Engineer: How does an antibody grip a surface where exposed hydrocarbon sits among acidic and basic side chains? The target is a bacterial ArsR family transcriptional regulator.

Target: MNDICSTNCKTAQLIAANRKKISRYKNFSKAVVFYKLLGNQTRQKILLILIKSELCVCDIAESINLSVPATSQQLKMLKQAGILVQRNTGKMVYYSFANLEVEGVITSLLSNIIEKI

Starting Fv: VH: DVQLQESGPSLVKPSQTLSLTCSVTGDSVTRIYWSWIRKFPGNRLEYMGYVSNKGKTYYNPSLKSRISITRDTSKNQYYLDLNSVTTEDTATYYCANHRFTYWGQGTLVTVSA VL: DIVLTQSPATLSVTPGNSVSLSCRASQSVDIQLHWYQQKSHESPRLLIKFASFLQSGIPSRFSGSGSGTDFTLSINSVETEDFGMYFCQQVLQKPLTFGGGTKLEIK

Predicted structure:
Amino acid sequence: MNDICSTNCKTAQLIAANRKKISRYKNFSKAVVFYKLLGNQTRQKILLILIKSELCVCDIAESINLSVPATSQQLKMLKQAGILVQRNTGKMVYYSFANLEVEGVITSLLSNIIEKI
Amino acid sequence: DVQLQESGPSLVKPSQTLSLTCSVTGDSVTRIYWSWIRKFPGNRLEYMGYVSNKGKTYYNPSLKSRISITRDTSKNQYYLDLNSVTTEDTATYYCANHRFTYWGQGTLVTVSA
Amino acid sequence: DIVLTQSPATLSVTPGNSVSLSCRASQSVDIQLHWYQQKSHESPRLLIKFASFLQSGIPSRFSGSGSGTDFTLSINSVETEDFGMYFCQQVLQKPLTFGGGTKLEIK
Repeated sequence: MNDICSTNCKTAQLIAANRKKISRYKNFSKAVVFYKLLGNQTRQKILLILIKSELCVCDIAESINLSVPATSQQLKMLKQAGILVQRNTGKMVYYSFANLEVEGVITSLLSNIIEKI
Repeated sequence: DVQLQESGPSLVKPSQTLSLTCSVTGDSVTRIYWSWIRKFPGNRLEYMGYVSNKGKTYYNPSLKSRISITRDTSKNQYYLDLNSVTTEDTATYYCANHRFTYWGQGTLVTVSA
Repeated sequence: DIVLTQSPATLSVTPGNSVSLSCRASQSVDIQLHWYQQKSHESPRLLIKFASFLQSGIPSRFSGSGSGTDFTLSINSVETEDFGMYFCQQVLQKPLTFGGGTKLEIK
């Protein structure tokens, strides 16, 4: 089956420009990992409750109704991906967003953009 | 629990370098991003820049090559250097975390002959 | 740079009344807008982040709304402790920028 666009494609200049744009982007693999982490309901719940404040692992686990070990595993995945950071204060381990930019994108996605799709 | 405190001179002469220290207690300068903000007379706020958890910096283009933000992990401090100051750099300078939930008390720096 | 225009510059209110403060962006910032209170001789205090998320420890009489270019900070039943300066800040695009402020004062 021939492609519909084989004789109706845009100019070669547009196609070359698009291919250059793709080749200049260096973060496809990192972006895929980021989106894959967001594709999990448990991790979405964790991110949602962290929008308002830093929380300790125990409070996160209670909030999302998951065991502490299972919650800790999810938080470690988010930390390793650079989405969250942890803070240790004596006996307590707290988690928060790693930076303003990541927090802003995730907040906009969860509280605004999804409702518009 | 987390506290930030600015320190440094309150008076700096024009053309000199303005140097400030932010001392952090209750958190680590390597855990998150840390910022400098200033407030001019007349209540105009300006975001100056940050140092990241990995030591990378961002500087407001309005300050161009005059600004430097550094840190000392052993002292748990981060620093602002602003070169070639003029009277227009007179402001209250604040350190804050980059999520802006913790601020220092601010320090007024006057640039005057 | 994204310019934030706050209005009114000054707002006089009798305690117990409700008020709304406006912040308008020169281009869309989505929901990437914060609100701060600053009283005399104090540091800025984060009230609301991302247009509508009330910070922990901030009284529920404060609320925020809006997206895109038009944002509102609302204070229900203003109390005497609420008088001072209010600033908006966009956090979408570097450099981060602040509005010029609204002074809330007793009528």

Analyst: It must cover the greasy patches without stranding charges away from water. All structures and outcomes here are computed, with no experimental support. Numbering is sequential along each chain; binder residues carry VH or VL, and the rest are the target's.

Engineer: Step 1 is VH Y50W + VL F50G + VL F53Y. What is the net effect?

Analyst: VH Y50 grazes E101, VL F50 covers helical E103, G104 and T107, and VL F53 meets I51, T107 and S111. A large net loss is predicted, with no reliable pose. Stripping the ring from G104, whose lack of a side chain leaves the helix exposed, may contribute.

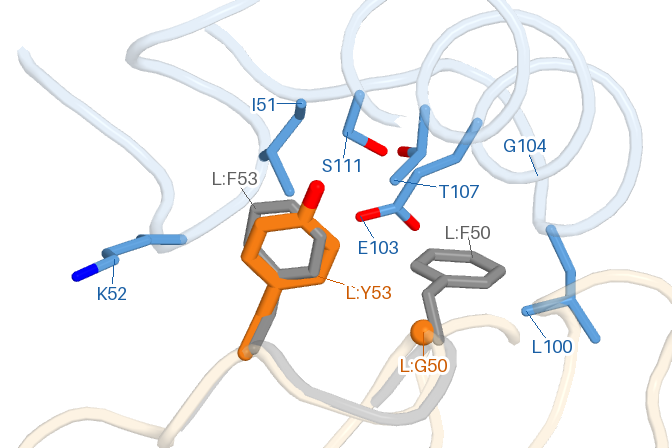
VL F50G + VL F53Y overlaid on the earlier pose near I51, G104 and T107, with old side chains gray, new ones orange and target residues blue. Each close-up shows one of several predicted models, with close polar atoms joined by dashes; the discussion ignores those that don't recur across predictions.

Engineer: Should VH I32W + VL F50L be avoided?

Analyst: VH I32 skims V85, while VL F50 covers G104. Yes, predicted binding drops sharply, and placement becomes uncertain. Leucine is greasy but lacks a flat face, though the bulky tryptophan could equally be responsible.

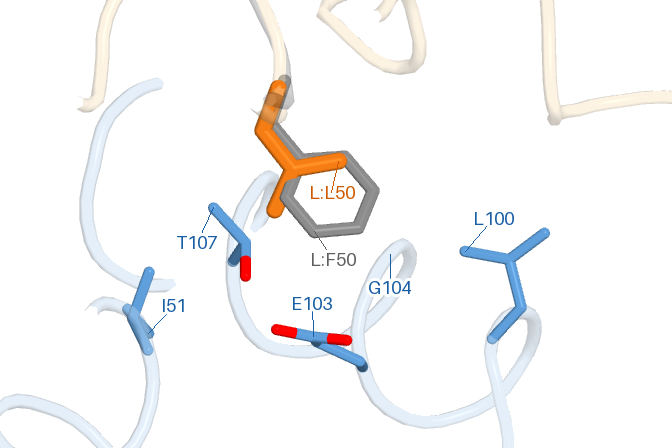
VL F50L overlaid on the earlier pose near E103, G104 and T107.

Engineer: Is VH I32R + VH Y33K + VL F50Q worse than the running best?

Analyst: Besides those same two positions, this alters VH Y33, which rests against N99. Yes, it is predicted to be far worse. No dependable pose shows whether the added charges or the lost rings matter more.

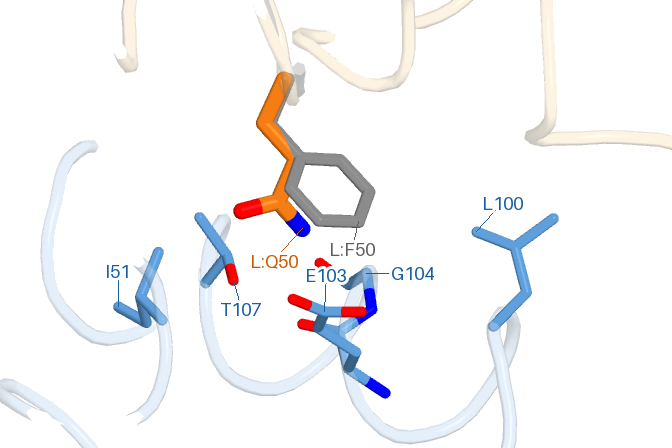
VL F50Q overlaid on the earlier pose near E103, G104 and T107.

Engineer: Predict how VH Y33M + VL I31Q affects complex formation.

Analyst: VH Y33 touches N99; VL I31 lies against T107, S108 and N112. Formation is predicted to be strongly disfavoured. The new contacts are unresolved, and neither substitution can be singled out.

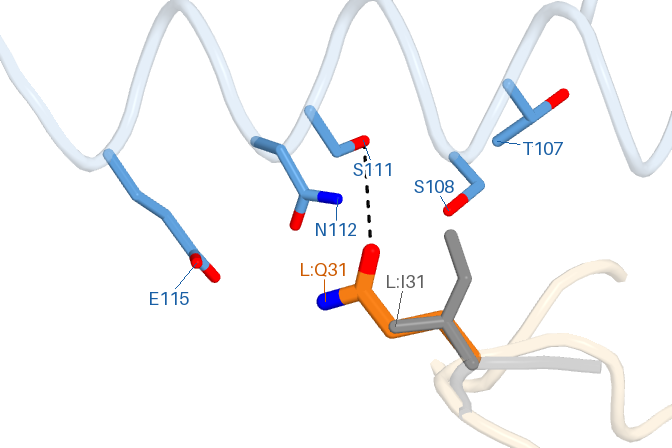
VL I31Q near T107, S108 and N112.

Engineer: Is VH G26S + VH D27E an upgrade?

Analyst: Both original CDR-H1 residues only brush R87. No, it is a steep predicted downgrade, without a settled pose. Such faint contacts don't explain the loss.

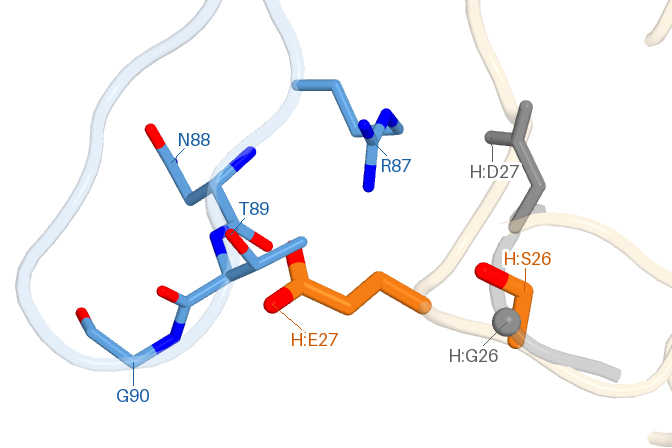
VH G26S + VH D27E overlaid on the earlier pose near R87 and T89.

Engineer: Could VH I32L + VL F50N + VL K94L tighten the hold?

Analyst: VH I32 skims V85, VL F50 covers G104, and VL K94 forms a salt bridge with E101. No, the expected hold is much looser and the pose uncertain. Losing both a ring and a charge pair is a plausible cause.

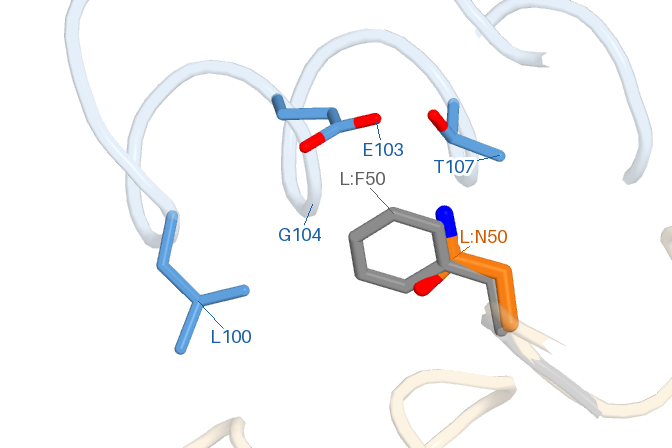
VL F50N overlaid on the earlier pose near E103, G104 and T107.

Engineer: What is the net effect of VH Y33Q + VL L96P?

Analyst: VH Y33 meets N99, and VL L96 grazes L100. A net loss is predicted. Proline might distort CDR-L3, but there is no trustworthy pose to support that.

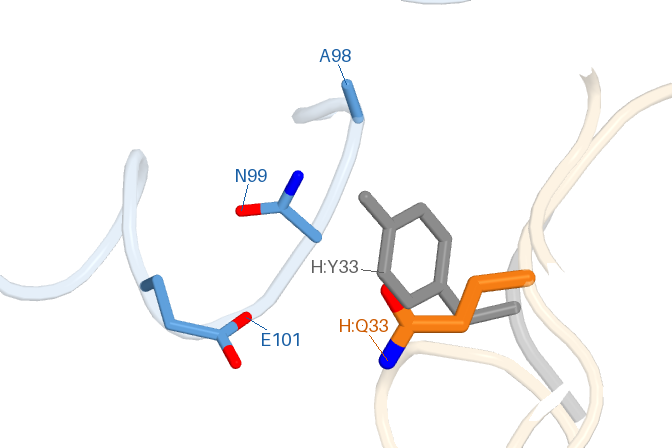
VH Y33Q near A98, N99 and E101.

Engineer: Should VH R31G + VH F100Y be avoided?

Analyst: VH R31 lies against R87 despite their shared charge; VH F100 brushes L100. Yes, computed binding falls steeply, leaving no clear pose. Glycine may sacrifice useful packing while relieving repulsion, or the added hydroxyl may fit poorly.

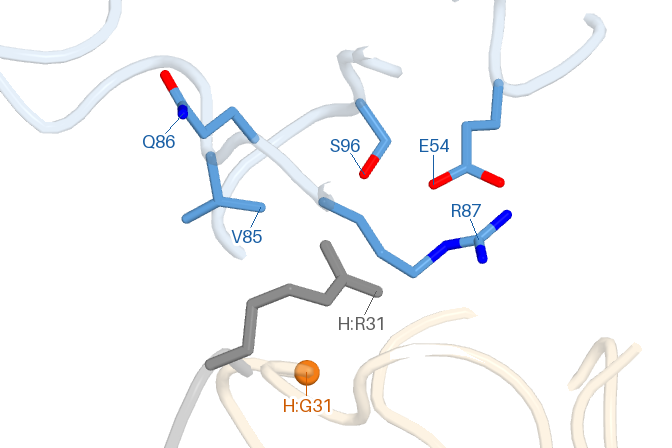
VH R31G overlaid on the earlier pose near V85, Q86 and R87.

Engineer: Is VH Y33M + VL D30E worse than the running best?

Analyst: VH Y33 touches N99, and VL D30 hydrogen-bonds to S108 and N112. Yes, it is modelled as far worse, with placement too uncertain to reveal why. The starting design remains the running best.

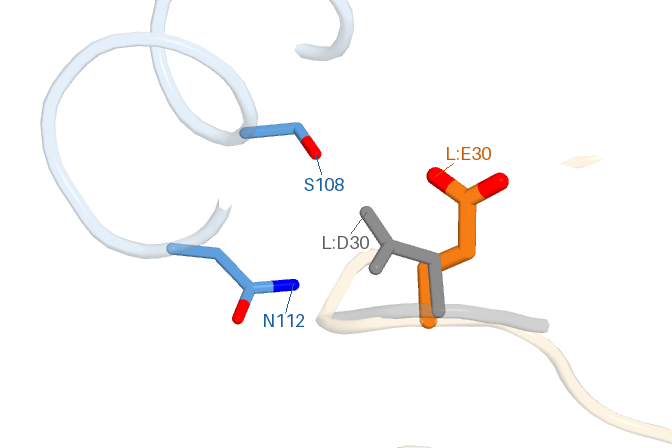
VL D30E near S108 and N112.

Engineer: Predict the outcome of VH K56D + VL Q32H.

Analyst: VH K56 has no lasting target contact; VL Q32 touches G104 and hydrogen-bonds to its backbone. Complex formation is predicted to be favoured, so both carry forward. VL H32 keeps the packing without the bond, and VH D56 stays unengaged. VL I31 loses N112 and VL F53 loses S111, so the contacts leave this gain unexplained.

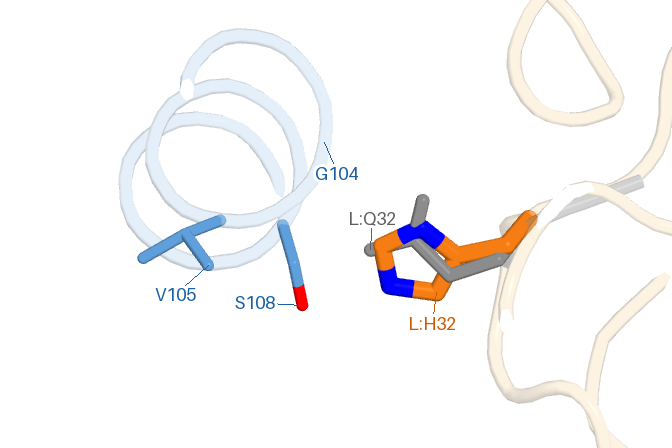
VL Q32H near G104, V105 and S108.

Engineer: Is VL H32Q + VL K49Y + VL F50Y an upgrade?

Analyst: VL H32 and VL F50 sit on G104. Framework VL K49 pairs with E103, hydrogen-bonds to the I51 backbone and touches K52. No, it is a major predicted downgrade, with no credible pose. Tyrosine cannot replace the lysine's salt bridge, which may be part of the cost.

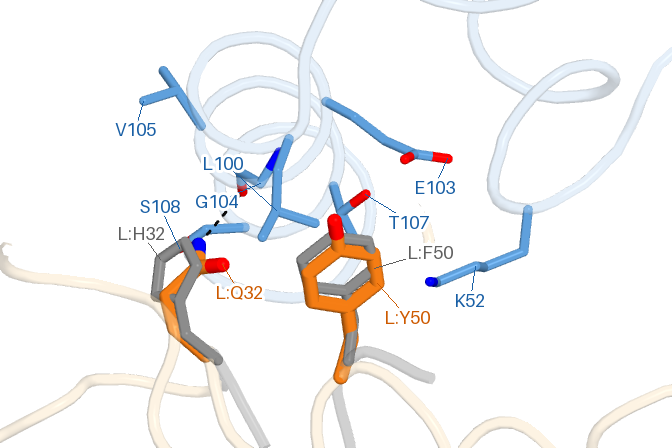
VL H32Q + VL F50Y near E103, G104 and T107.

Engineer: Could VH D27W + VL F53L give a tighter hold?

Analyst: VH D27 now leans on R87, and VL F53 on I51 and T107. No, the modelled hold is looser. VH W27 meets V85 and R87 and bonds to the Q86 backbone, but VH R31 leaves R87 and nears the positive K79. VL L53 scarcely reaches its partners. Those losses may outweigh the new contacts.

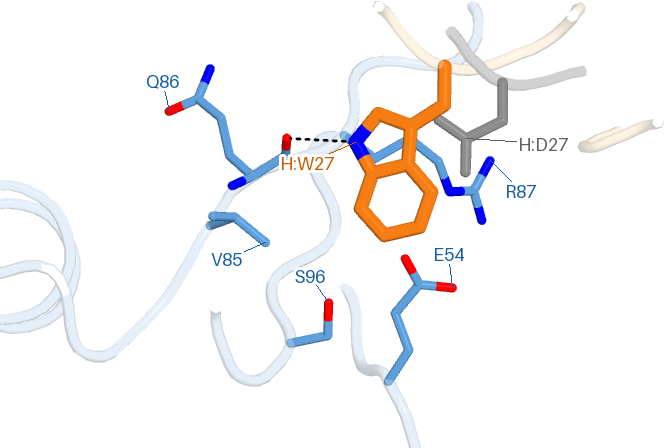
VH D27W near V85, Q86 and R87.

Engineer: What is the net effect of VH Y33E + VH S52T?

Analyst: VH Y33 rests on N99, while VH S52 has no consistent partner. A net gain is predicted, and both are kept. VH T52 remains unengaged, and VH E33 sits near the like-charged E101. Elsewhere, VH R99 gains packing against L100, VH Y102 hydrogen-bonds to E54, and VL Q55 to the I51 backbone. The benefit may come indirectly, from the antibody settling differently.

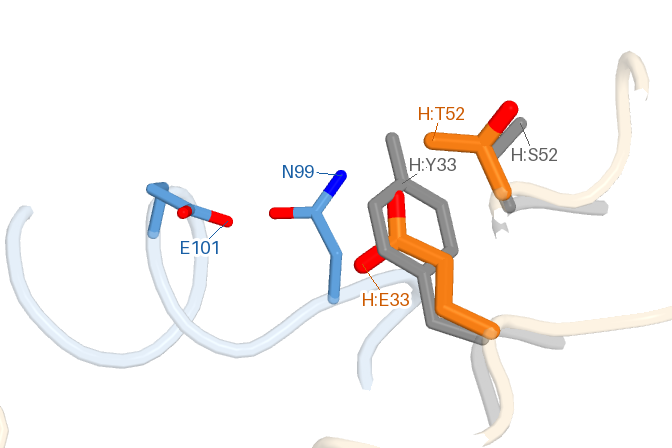
VH Y33E + VH S52T near N99 and E101.

Engineer: Should VL F53I + VL Q55D be avoided?

Analyst: VL F53 spans I51 and T107; VL Q55 bonds to the I51 backbone and touches K52. Yes, expected binding plunges, and no firm pose emerges. Isoleucine may lack the ring's reach, and aspartate lacks glutamine's hydrogen-bond donor.

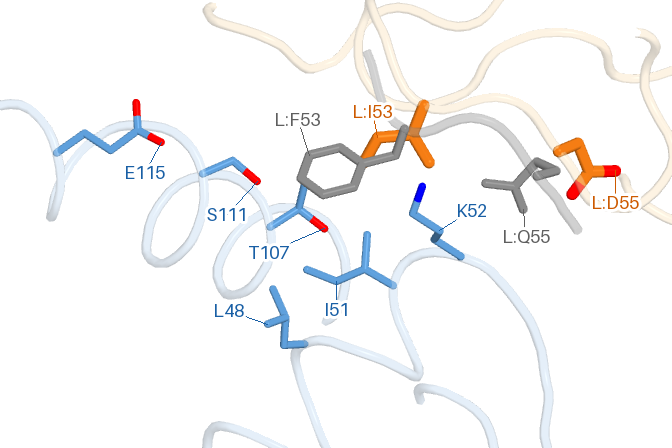
VL F53I + VL Q55D near I51, K52 and T107.

Engineer: Is VH G26Q + VL D30T + VL H34Y worse than the running best?

Analyst: VH G26 grazes R87, VL D30 bonds to S108, and VL H34 brushes L100. No, it is predicted to be better, and all three carry forward. VL Y34 presses against L100, VH Q26 skims R87 and T89, and VH E33 no longer sits close to E101. VL T30 disengages, VL I31 loses S108, and VL H32 loses G104. Covering the leucine and easing repulsion plausibly repay those losses.

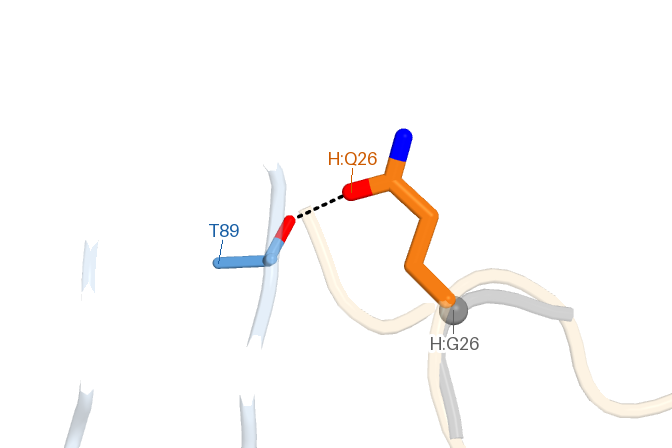
VH G26Q near T89.

Engineer: Predict the effect of VH D27T + VL S56H.

Analyst: VH D27 leans on R87, and VL S56 shares a backbone-to-backbone hydrogen bond with K52. Complex formation is predicted to be essentially unaffected, so neither is kept. Both contacts survive, perhaps because neither needs the original side chain. VL H56 also reaches S53 and VH R31 engages Q86, without evident benefit.

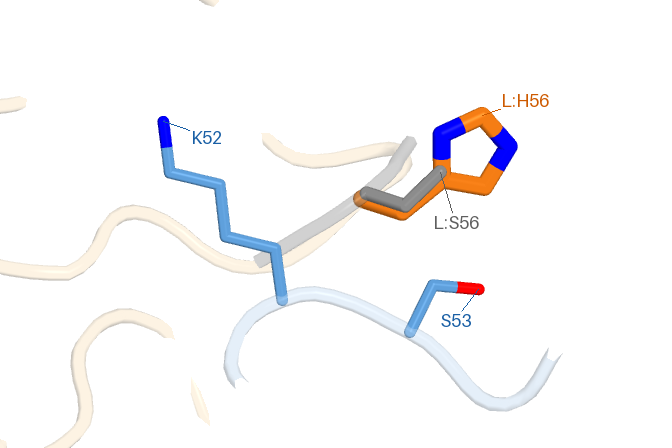
VL S56H near K52 and S53.

Engineer: Which design is best overall?

Analyst: It combines VH G26Q + VH Y33E + VH S52T + VH K56D + VL D30T + VL Q32H + VL H34Y. Its predicted binding is far better than at the start, with a confidently modelled interface.

Sequence: VH: DVQLQESGPSLVKPSQTLSLTCSVTQDSVTRIEWSWIRKFPGNRLEYMGYVTNKGDTYYNPSLKSRISITRDTSKNQYYLDLNSVTTEDTATYYCANHRFTYWGQGTLVTVSA VL: DIVLTQSPATLSVTPGNSVSLSCRASQSVTIHLYWYQQKSHESPRLLIKFASFLQSGIPSRFSGSGSGTDFTLSINSVETEDFGMYFCQQVLQKPLTFGGGTKLEIK

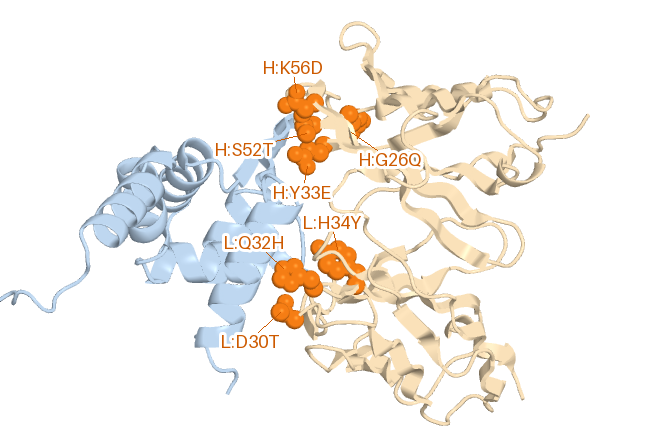
The final complex, with the target pale blue, the binder pale orange and substituted side chains as orange spheres.

Engineer: What does this target want from a binder?

Analyst: The predictions favour enclosing L100 with VL Y34, VL V91, VH H98 and VH R99, and laying flat rings, VL F50 and VL F53, across G104, T107 and I51. They favour positive partners for the helix's acids: VH R99 and VL K49 for E103, and VL K94 for E101. Around these, VH D1 pairs with R87, while VH Y102, VL Q55 and the VL S56 backbone supply hydrogen bonds.

They argue against replacing either VL phenylalanine or removing those lysines, since every such variant loses ground, whereas the ring at VH 33 and the hydrogen bonds from VL 30 appear dispensable. Substitutions always come in groups here, so each single-position preference remains an inference.